# Design review: an antibody Fv against a Geobacteraceae SPOR domain-containing protein

Target sequence: MTACGDGDGSANLPGTQRQYEWVALEQLLLPTPLPENGKYAILVGEFAVVEGANNLHLQVTALGLLSSIIPVVDKDGQHSFFVSAGSFESLDEAREHRLPISRDLRINDPLSIILLPPEN

Starting Fv: VH: QVHLVQSGAEVKKPGASVKVSCKASGYTFTDYVMHWVRQAPGQRLEWMGWIWLDDDNTRYSQKFQDRVTITRDTSASTAYMELSSLRSEDTAVYYCALQPQFLFGSPIAIWGQGTMVTVSS VL: DIVMTQSPDSLAVSLGERATINCKSSQNLQSSNGFRQPLAWYQQKPGQPPKLLFYWASTRASGVPDRFSGSGSGTDFTLTISSLQAEDVAVYYCHQHSQSPWTFGGGTKVEIK

In silico complex, binder last:
């Protein structure tokens, strides 16, 4: 078992925080107005540690969809990993995929649409 | 804060339909999933279905699939639940309620005041 | 369907004493797509809609007094009122949103002894 704790070492920041470029949750919310060239995705999961996200990420890619694991921090400083499905050019396109994706992944909760962070 | 105001009490005969409205006031109607939940007298709450308020996508409880229709009118910030082929066991208080769409595992948090529907011959 | 079973059905507690309400789900509520417990507690007084008390099993909703606490995971969940007040007389419901259809417990009526 690895001693790679997300704890207190200089190379090992607390919890899921280490070495990630954390995205503020607010940046994933759909703004009004929508950005000109925004990319949209279906949010299919949230995990405390990246290892938890890996399995769902692979399931999404097995459906033939793009998928990202997005390191997220909320306004209260809580860290988590979001799993996205797809990269859609419009909100309407993303909406068309919500129910098919939820069915294929067997997720019963309503799925949110997020604004993908820009690629570096 | 979002407030939900529902239409008034209704008395119906078996076989009729009822359409209950739910008007949201406050911010950002389309940021929520709206649920419809009913409660027969002295009984537990029973989930009927939900609608994304930003489009027409719905999901219904299998129990109600054949009889319930949930719709919305975004220009009026109002949603509707219609239940057809009413029976006496459909006598209940019907609630609309909101779930924030951007939180995982988020609860139903904001409830309307309820609409009593009585079905009797 | 996930069956939510509450115990007891009714509970009479003296003012200032502890009230303990249990809720058991027929299946584990955690899902492969998330780490949060999709379990909520509601308080309902006569003629009123439900009021959210706790979500994610142990997270307090805004405005809920400190005497309330929620705990549990998997299949077994507890709502506790550490020192019962007169205004706490109500029916309490647990609710799962792990799996459609979303289901509620049968309720626990809390009364003053």
């Amino acid at each position: 078992m690895t001693a790679c704790g997300d704890g207190d070492g200089s190379a090992n920041l607390p919890g899921t925080q280490r070495q990630y470029e954390w995205v503020a949750l607010e940046q994933l919310l759909l703004p009004t107005p929508l950005p000109e060239n925004g990319k949209y995705a279906i949010l299919v999961g949230e995990f405390a540690v990246v290892e938890g996200a890996n399995n769902l990420h692979l399931q999404v890619t097995a459906l033939g969809l793009l998928s990202s694991i997005i390191p997220v921090v909320d306004k209260d400083g809580q860290h988590s990993f979001f799993v996205s499905a797809g990269s859609f050019e419009s909100l309407d396109e993303a909406r068309e995929h919500r129910l098919p994706i939820s069915r294929d992944l067997r997720i019963n909760d309503p799925l949110s649409i997020i604004l993908l962070p820009p690629e570096n | 804060q979002v407030h939900l105001v529902q239409s008034g009490a209704e008395v119906k005969k078996p076989g009729a339909s009822v359409k209950v409205s739910c008007k949201a006031s406050g911010y950002t109607f389309t940021d929520y999933v709206m649920h419809w939940v009913r409660q027969a007298p002295g009984q537990r709450l029973e989930w009927m279905g939900w609608i994304w308020l930003d489009d027409d996508n719905t999901r219904y409880s299998q129990k109600f699939q054949d009889r319930v229709t949930i719709t919305r009118d975004t220009s009026a910030s109002t949603a509707y639940m219609e239940l057809s082929s009413l029976r006496s066991e459909d006598t209940a208080v019907y609630y609309c309620a909101l779930q924030p769409q951007f939180l995982f595992g988020s609860p139903i948090a904001i409830w309307g005041q309820g609409t009593m529907v009585t079905v009797s011959s | 369907d996930i069956v939510m079973t509450q115990s007891p059905d009714s509970l009479a507690v003296s003012l200032g004493e502890r009230a303990t309400i249990n809720c058991k789900s027929s299946q584990n509520l955690q899902s492969s797509n998330g780490f949060r417990q999709p379990l909520a507690w509601y308080q309902q007084k006569p003629g009123q809609p439900p009021k959210l008390l706790f979500y994610w099993a142990s997270t307090r909703a805004s405005g809920v007094p400190d005497r309330f606490s929620g705990s549990g995971s998997g299949t077994d969940f507890t709502l506790t009122i550490s020192s019962l007040q007169a205004e706490d007389v109500a029916v309490y419901y647990c609710h799962q949103h792990s799996q459609s259809p979303w289901t509620f417990g049968g309720g626990t009526k809390v009364e003053i002894k």

The target is a SPOR domain-containing protein from Geobacteraceae. The site spans a strand at L43–F47, a loop at I107–L111 leading into S112, and a helix carrying R95, R98 and L99. In the starting design, CDR-L1 and CDR-H3 meet the strand, CDR-H2 faces the helix, and residues from both chains surround P110.

Heavy and light chain residues carry the prefixes H: and L:, target residues have none, and numbering is sequential along each chain. All structures and outcomes here are computed, and none comes from an assay. Each candidate is built on and compared with the reference, the best design up to that point.

## Candidate 1: H:D55N + H:Q99Y

This pair comes out far behind in the prediction. In the reference, H:D55 in CDR-H2 lies against R95 and forms a salt bridge with R98, while H:Q99 in CDR-H3 only grazes P110. Asparagine removes a charge and tyrosine adds bulk. The edited Fv cannot be placed reliably on the target, so there are no new contacts to show which change matters. The starting design remains the reference.

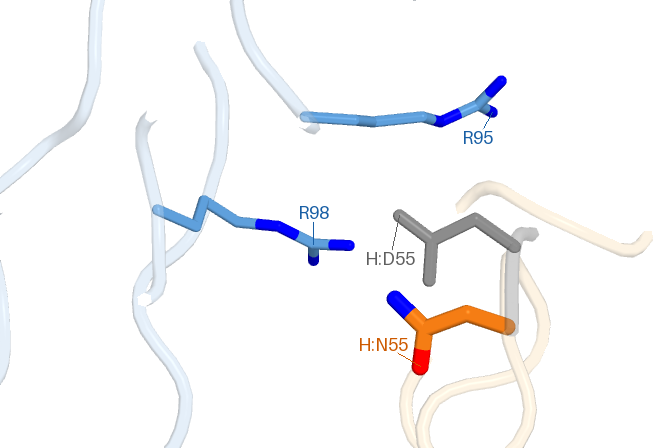
H:D55N near R95 and R98, with the old side chain in gray, the new one in orange and target residues in blue. Each close-up shows one of several predicted models, with close polar atoms joined by dashes; a bond that most other predictions lack is treated as absent in the text.

## Candidate 2: H:W52Y

H:W52Y is expected to give a much stronger binder. The CDR-H2 tryptophan packs against R98, P110 and L111. Tyrosine keeps the first two and exchanges the L111 packing for a hydrogen bond to that residue's backbone, while H:D55 loses its packing on R95. The likely advantage is a smaller ring that still covers the proline and brings a hydroxyl within reach of the main chain. This becomes the reference.

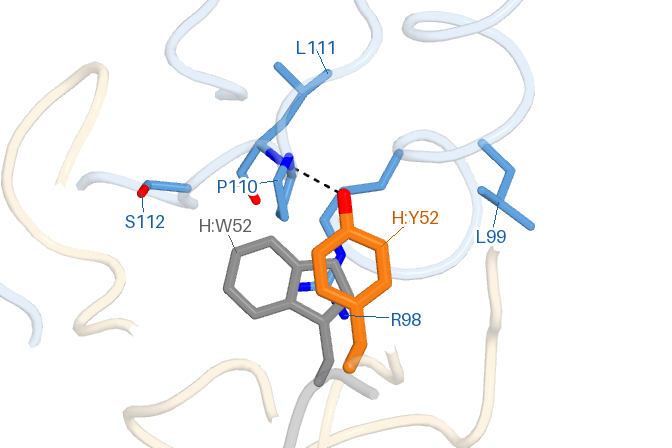
H:W52Y among R98, L99, P110, L111 and S112.

## Candidate 3: H:Q99E

The edit is predicted to be neutral. H:Q99 now rests against P110, and glutamate, with nearly the same shape, does likewise. The added charge finds no partner on the target, and glutamine stays.

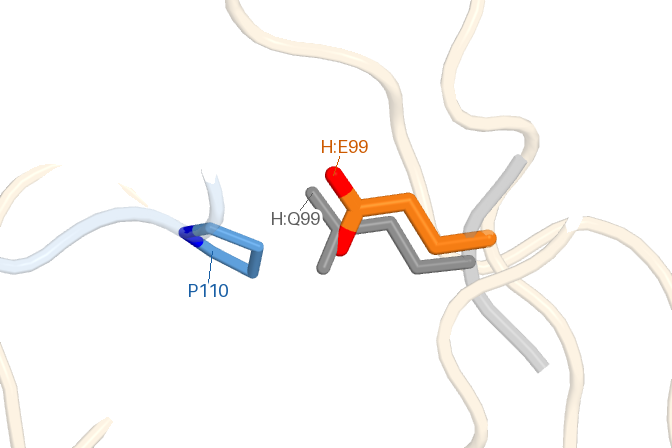
H:Q99E beside P110.

## Candidate 4: H:G105L + L:N33Y

Together these edits come out ahead in the prediction. In CDR-H3, leucine packs against D109, which glycine hardly reaches. In CDR-L1, tyrosine keeps the main-chain hydrogen bond with E46 but gives up asparagine's bond to the V44 backbone. It instead packs on I107 and bonds to the N108 backbone.

Nearby, L:H97 gains a hydrogen bond to D109, while H:R59 and L:S100 lose their contacts with N108. Fuller coverage of the target loop plausibly explains the gain, though the two edits cannot be credited separately. Both enter the reference.

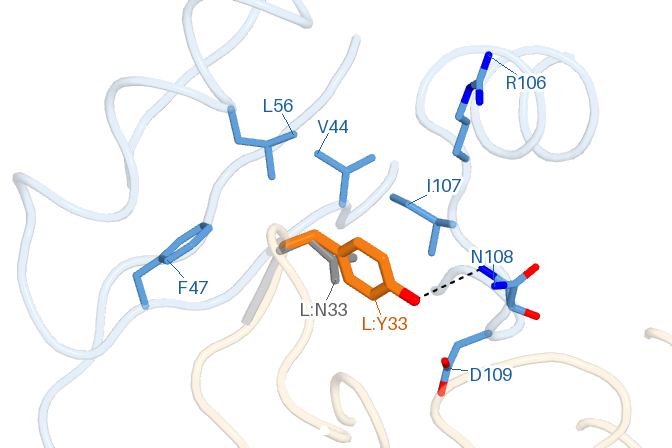
L:N33Y with V44, F47, L56, R106, I107, N108 and D109.

## Candidate 5: L:G34S

Predicted binding is essentially unchanged. Glycine and serine alike only skim E46 and F47 from this CDR-L1 position, so the new hydroxyl adds no evident interaction. The edit is dropped.

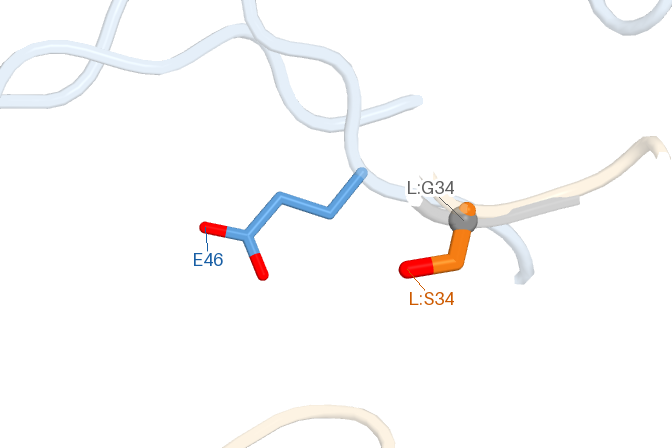
L:G34S next to E46.

## Candidate 6: H:F102Y

This candidate finishes level with the reference in the prediction. The CDR-H3 phenylalanine packs against the target's L29, whereas tyrosine makes only glancing contact. That loosening has little apparent cost, suggesting a peripheral contact. Phenylalanine is retained.

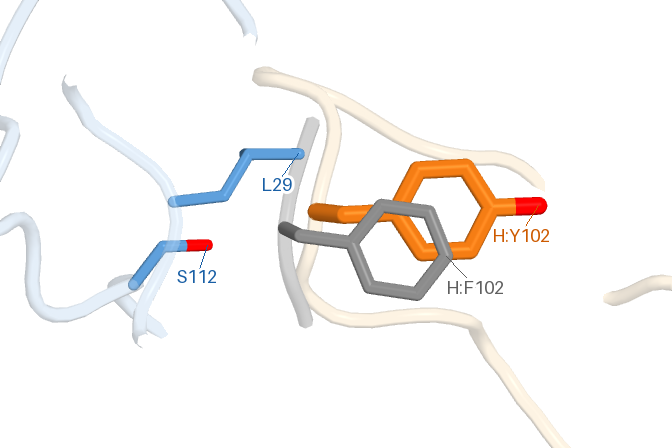
H:F102Y with L29 and S112.

## Candidate 7: H:D54E + H:D55N

The pair is predicted to be neutral. Glutamate at H:54 preserves the packing on R95 and the salt bridges to R95 and R98. Asparagine at H:55 loses its salt bridge to R98 and sits loosely by the helix. H:Y52 gains contact with L99 and H:Q101 bonds to R98, while L:Y33 loses its bond to the N108 backbone.

One acid appears sufficient in this setting. The result casts suspicion on H:Q99Y in candidate 1, although the backgrounds differ and H:D54E could be compensating. Neither edit is kept.

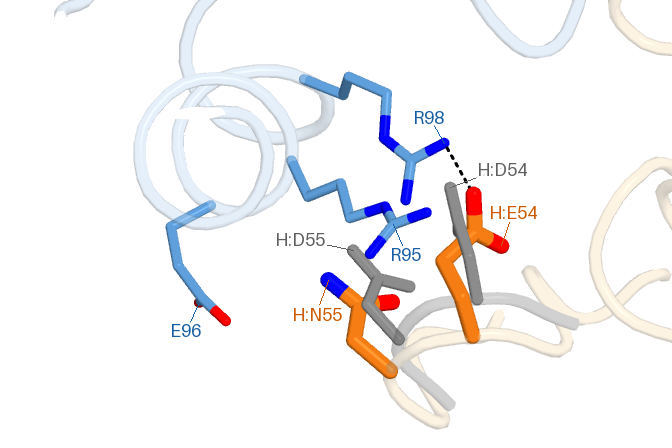
H:D54E + H:D55N facing R95, E96 and R98.

## Candidate 8: H:V33F + H:Q99M

A much weaker binder is expected from this combination. In CDR-H1, valine touches P110, and phenylalanine extends that contact to L111 and S112. Methionine at H:99 packs on P110 as glutamine does. The backbone hydrogen bond to S112 shifts from H:Q101 to H:F102, and L:F35 loses S80.

The shift suggests that extra bulk around P110 displaces CDR-H3, but the contacts do not fully explain so large a loss or assign it to either edit. The reference stands.

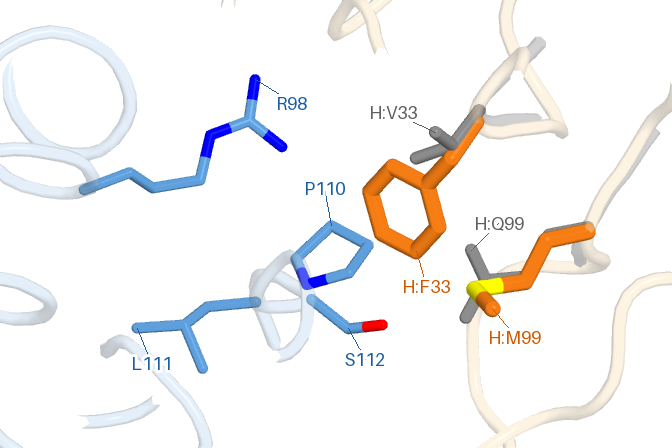
H:V33F + H:Q99M around R98, P110, L111 and S112.

## Candidate 9: H:W50Y + L:S98A

The prediction puts this candidate neither ahead nor behind. Tyrosine at H:50 in CDR-H2 covers P110 as tryptophan does, so either ring seems adequate. At L:98 in CDR-L3, serine and alanine both remain at the fringe of N108. L:Y33 loses its bond to the N108 backbone without an evident penalty. Both edits are set aside.

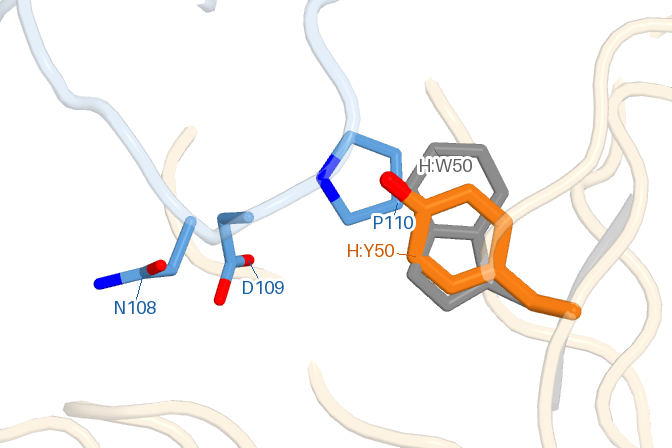
H:W50Y near N108, D109 and P110.

## Candidate 10: L:Y33R + L:S100L

These edits are predicted to be beneficial. Arginine at L:33 keeps the E46 main-chain bond and the I107 packing, and gives up tyrosine's bond to N108. It restores the hydrogen bond to the V44 backbone, reaches L56 and forms a salt bridge with D109. Its long aliphatic stem and charged tip suit a spot where hydrophobic residues adjoin an acid.

In CDR-L3, leucine packs on N108 and bonds to it through its own backbone, where serine makes little contact. L:W102 gains a bond to the N108 backbone and H:W50 reaches D109, while L:H97 loses its bond to D109. Either edit may drive the gain, and both join the reference.

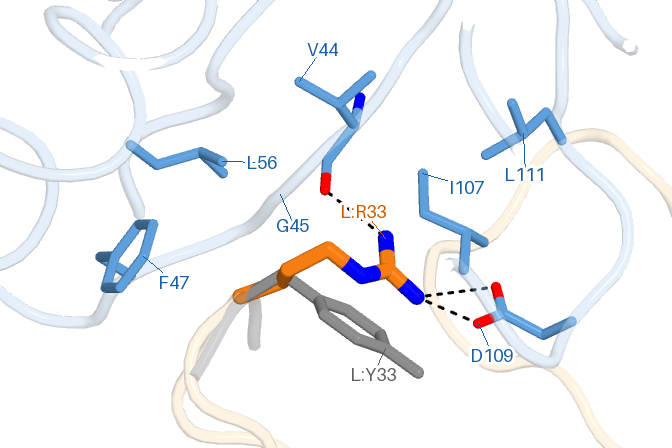
L:Y33R among V44, G45, F47, L56, I107, D109 and L111.

## Candidate 11: H:L103G

Removing this CDR-H3 side chain makes no real difference to predicted binding. Leucine only brushes L25 and S112, while glycine makes a backbone hydrogen bond to S112. H:F102 gains L25 and L28, and H:Q101 bonds to R98, but L:L100 loses its backbone bond to N108. These changes may offset one another, and leucine stays.

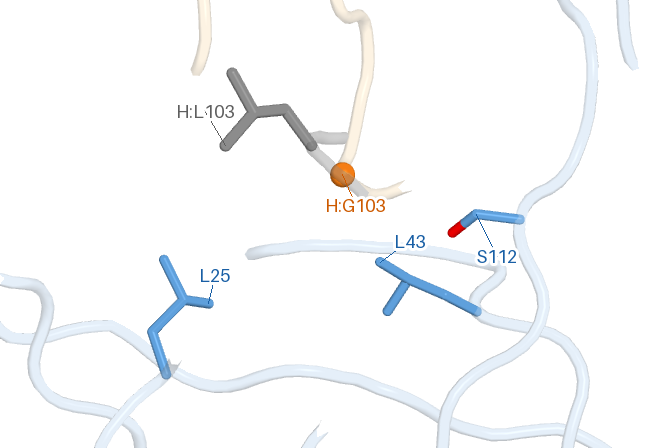
H:L103G with L25, L43 and S112.

## Candidate 12: H:F104L + L:F35S

The candidate falls behind in the prediction. H:F104 in CDR-H3 lies across V44, G45 and E46; leucine picks up L43 but leaves E46. L:F35 in CDR-L1 covers E46, F47, A48 and S80. Serine keeps the E46 main-chain bond and adds a bond to the A48 backbone, but packs only on A48.

L:R36 gains packing on E46, while H:L105 loses D109, L:R33 loses L56 and L:L100 loses its backbone bond to N108. A new hydrogen bond seems a poor substitute for aromatic coverage of the strand, though either edit could be responsible. Neither is carried forward.

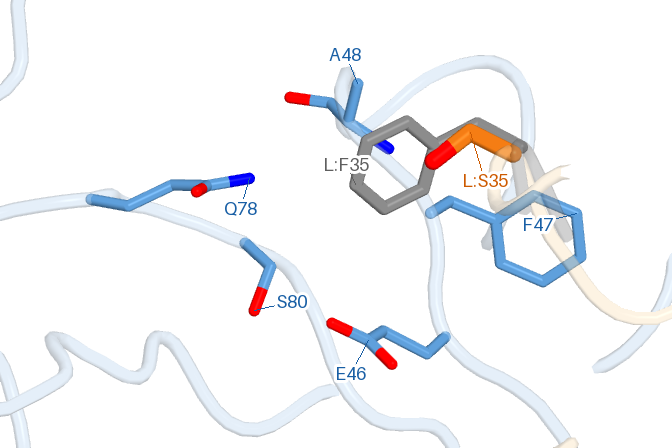
L:F35S beside E46, F47, A48, Q78 and S80.

## Candidate 13: H:F104Y + H:L105N

This CDR-H3 pair is predicted to be deleterious. Tyrosine preserves the strand contacts of H:F104 and adds L43, whereas asparagine largely gives up leucine's packing on D109. L:L100 and L:W102 both lose their hydrogen bonds with N108. A looser hold on the target loop is the likelier cause, but a cost from the tyrosine hydroxyl cannot be excluded. The reference is unchanged.

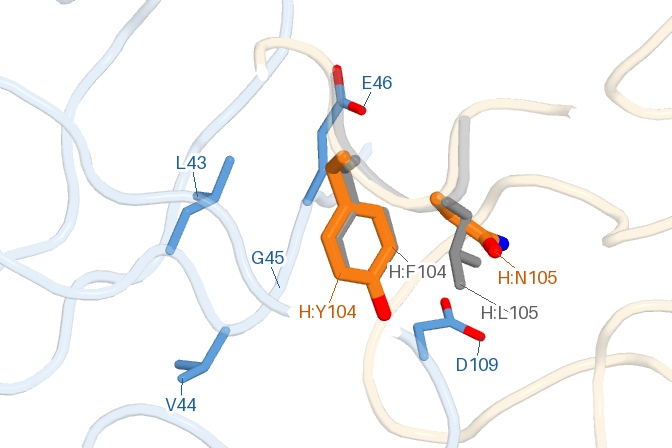
H:F104Y + H:L105N with L43, V44, G45, E46 and D109.

## Candidate 14: H:D55I + L:F35L

The result is expected to be a weaker binder. Isoleucine at H:55 packs against R95 and E96 but cannot form the salt bridge to R98. Leucine at L:35 retains the E46 main-chain bond and the packing on E46 and F47, yet falls short of A48 and S80. H:Q101 gains a bond to R98, while H:W50 loses D109 and the bonds from L:R33 to V44 and L:L100 to N108 disappear.

Since candidate 7 tolerates losing the H:55 charge, the missing ring is a reasonable suspect, although isoleucine may also suit the charged helix poorly. Both edits are discarded.

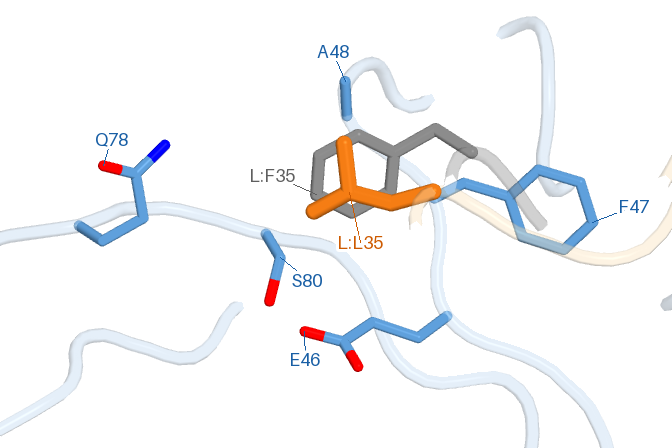
L:F35L beside E46, F47, A48, Q78 and S80.

## The resulting design

Candidate 10 is the best overall. It differs from the start by H:W52Y + H:G105L + L:N33R + L:S100L and is expected to be a much stronger binder, with a confidently modelled interface.

Final Fv: VH: QVHLVQSGAEVKKPGASVKVSCKASGYTFTDYVMHWVRQAPGQRLEWMGWIYLDDDNTRYSQKFQDRVTITRDTSASTAYMELSSLRSEDTAVYYCALQPQFLFLSPIAIWGQGTMVTVSS VL: DIVMTQSPDSLAVSLGERATINCKSSQNLQSSRGFRQPLAWYQQKPGQPPKLLFYWASTRASGVPDRFSGSGSGTDFTLTISSLQAEDVAVYYCHQHSQLPWTFGGGTKVEIK

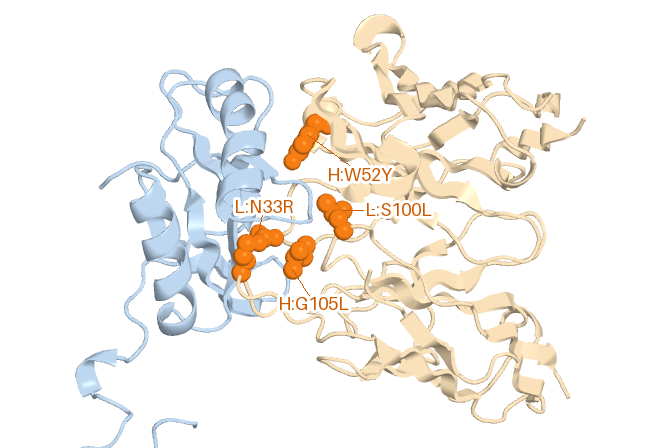
The whole final complex, with the target in pale blue, the binder in pale orange and side chains that differ from the start as orange spheres.

## What this target wants

The predictions favor close coverage of the I107–L111 loop. The clearest preference is tyrosine at H:52, which packs on P110 and bonds to the L111 backbone. H:W50 and L:W102 add aromatic contact with P110, and tyrosine appears acceptable at H:50. Leucines at H:105 and L:100 cover D109 and N108, and arginine at L:33 links the strand to D109, though each of these arrives in a paired edit.

Along the strand, the favored designs keep phenylalanine at H:104 and L:35, main-chain bonds from CDR-L1 to E46, and the L:R36 salt bridge to E46. The helix arginines R95 and R98 are met by an acid at H:54, while the charge at H:55 looks less essential.

The edits tried at L:34, L:98, H:102 and H:103 offer no predicted gain. The predictions argue against combinations that add bulk at H:33 or H:99, remove the L:35 ring, or put a small polar residue at H:105, with the caveat that none of these changes is tested alone.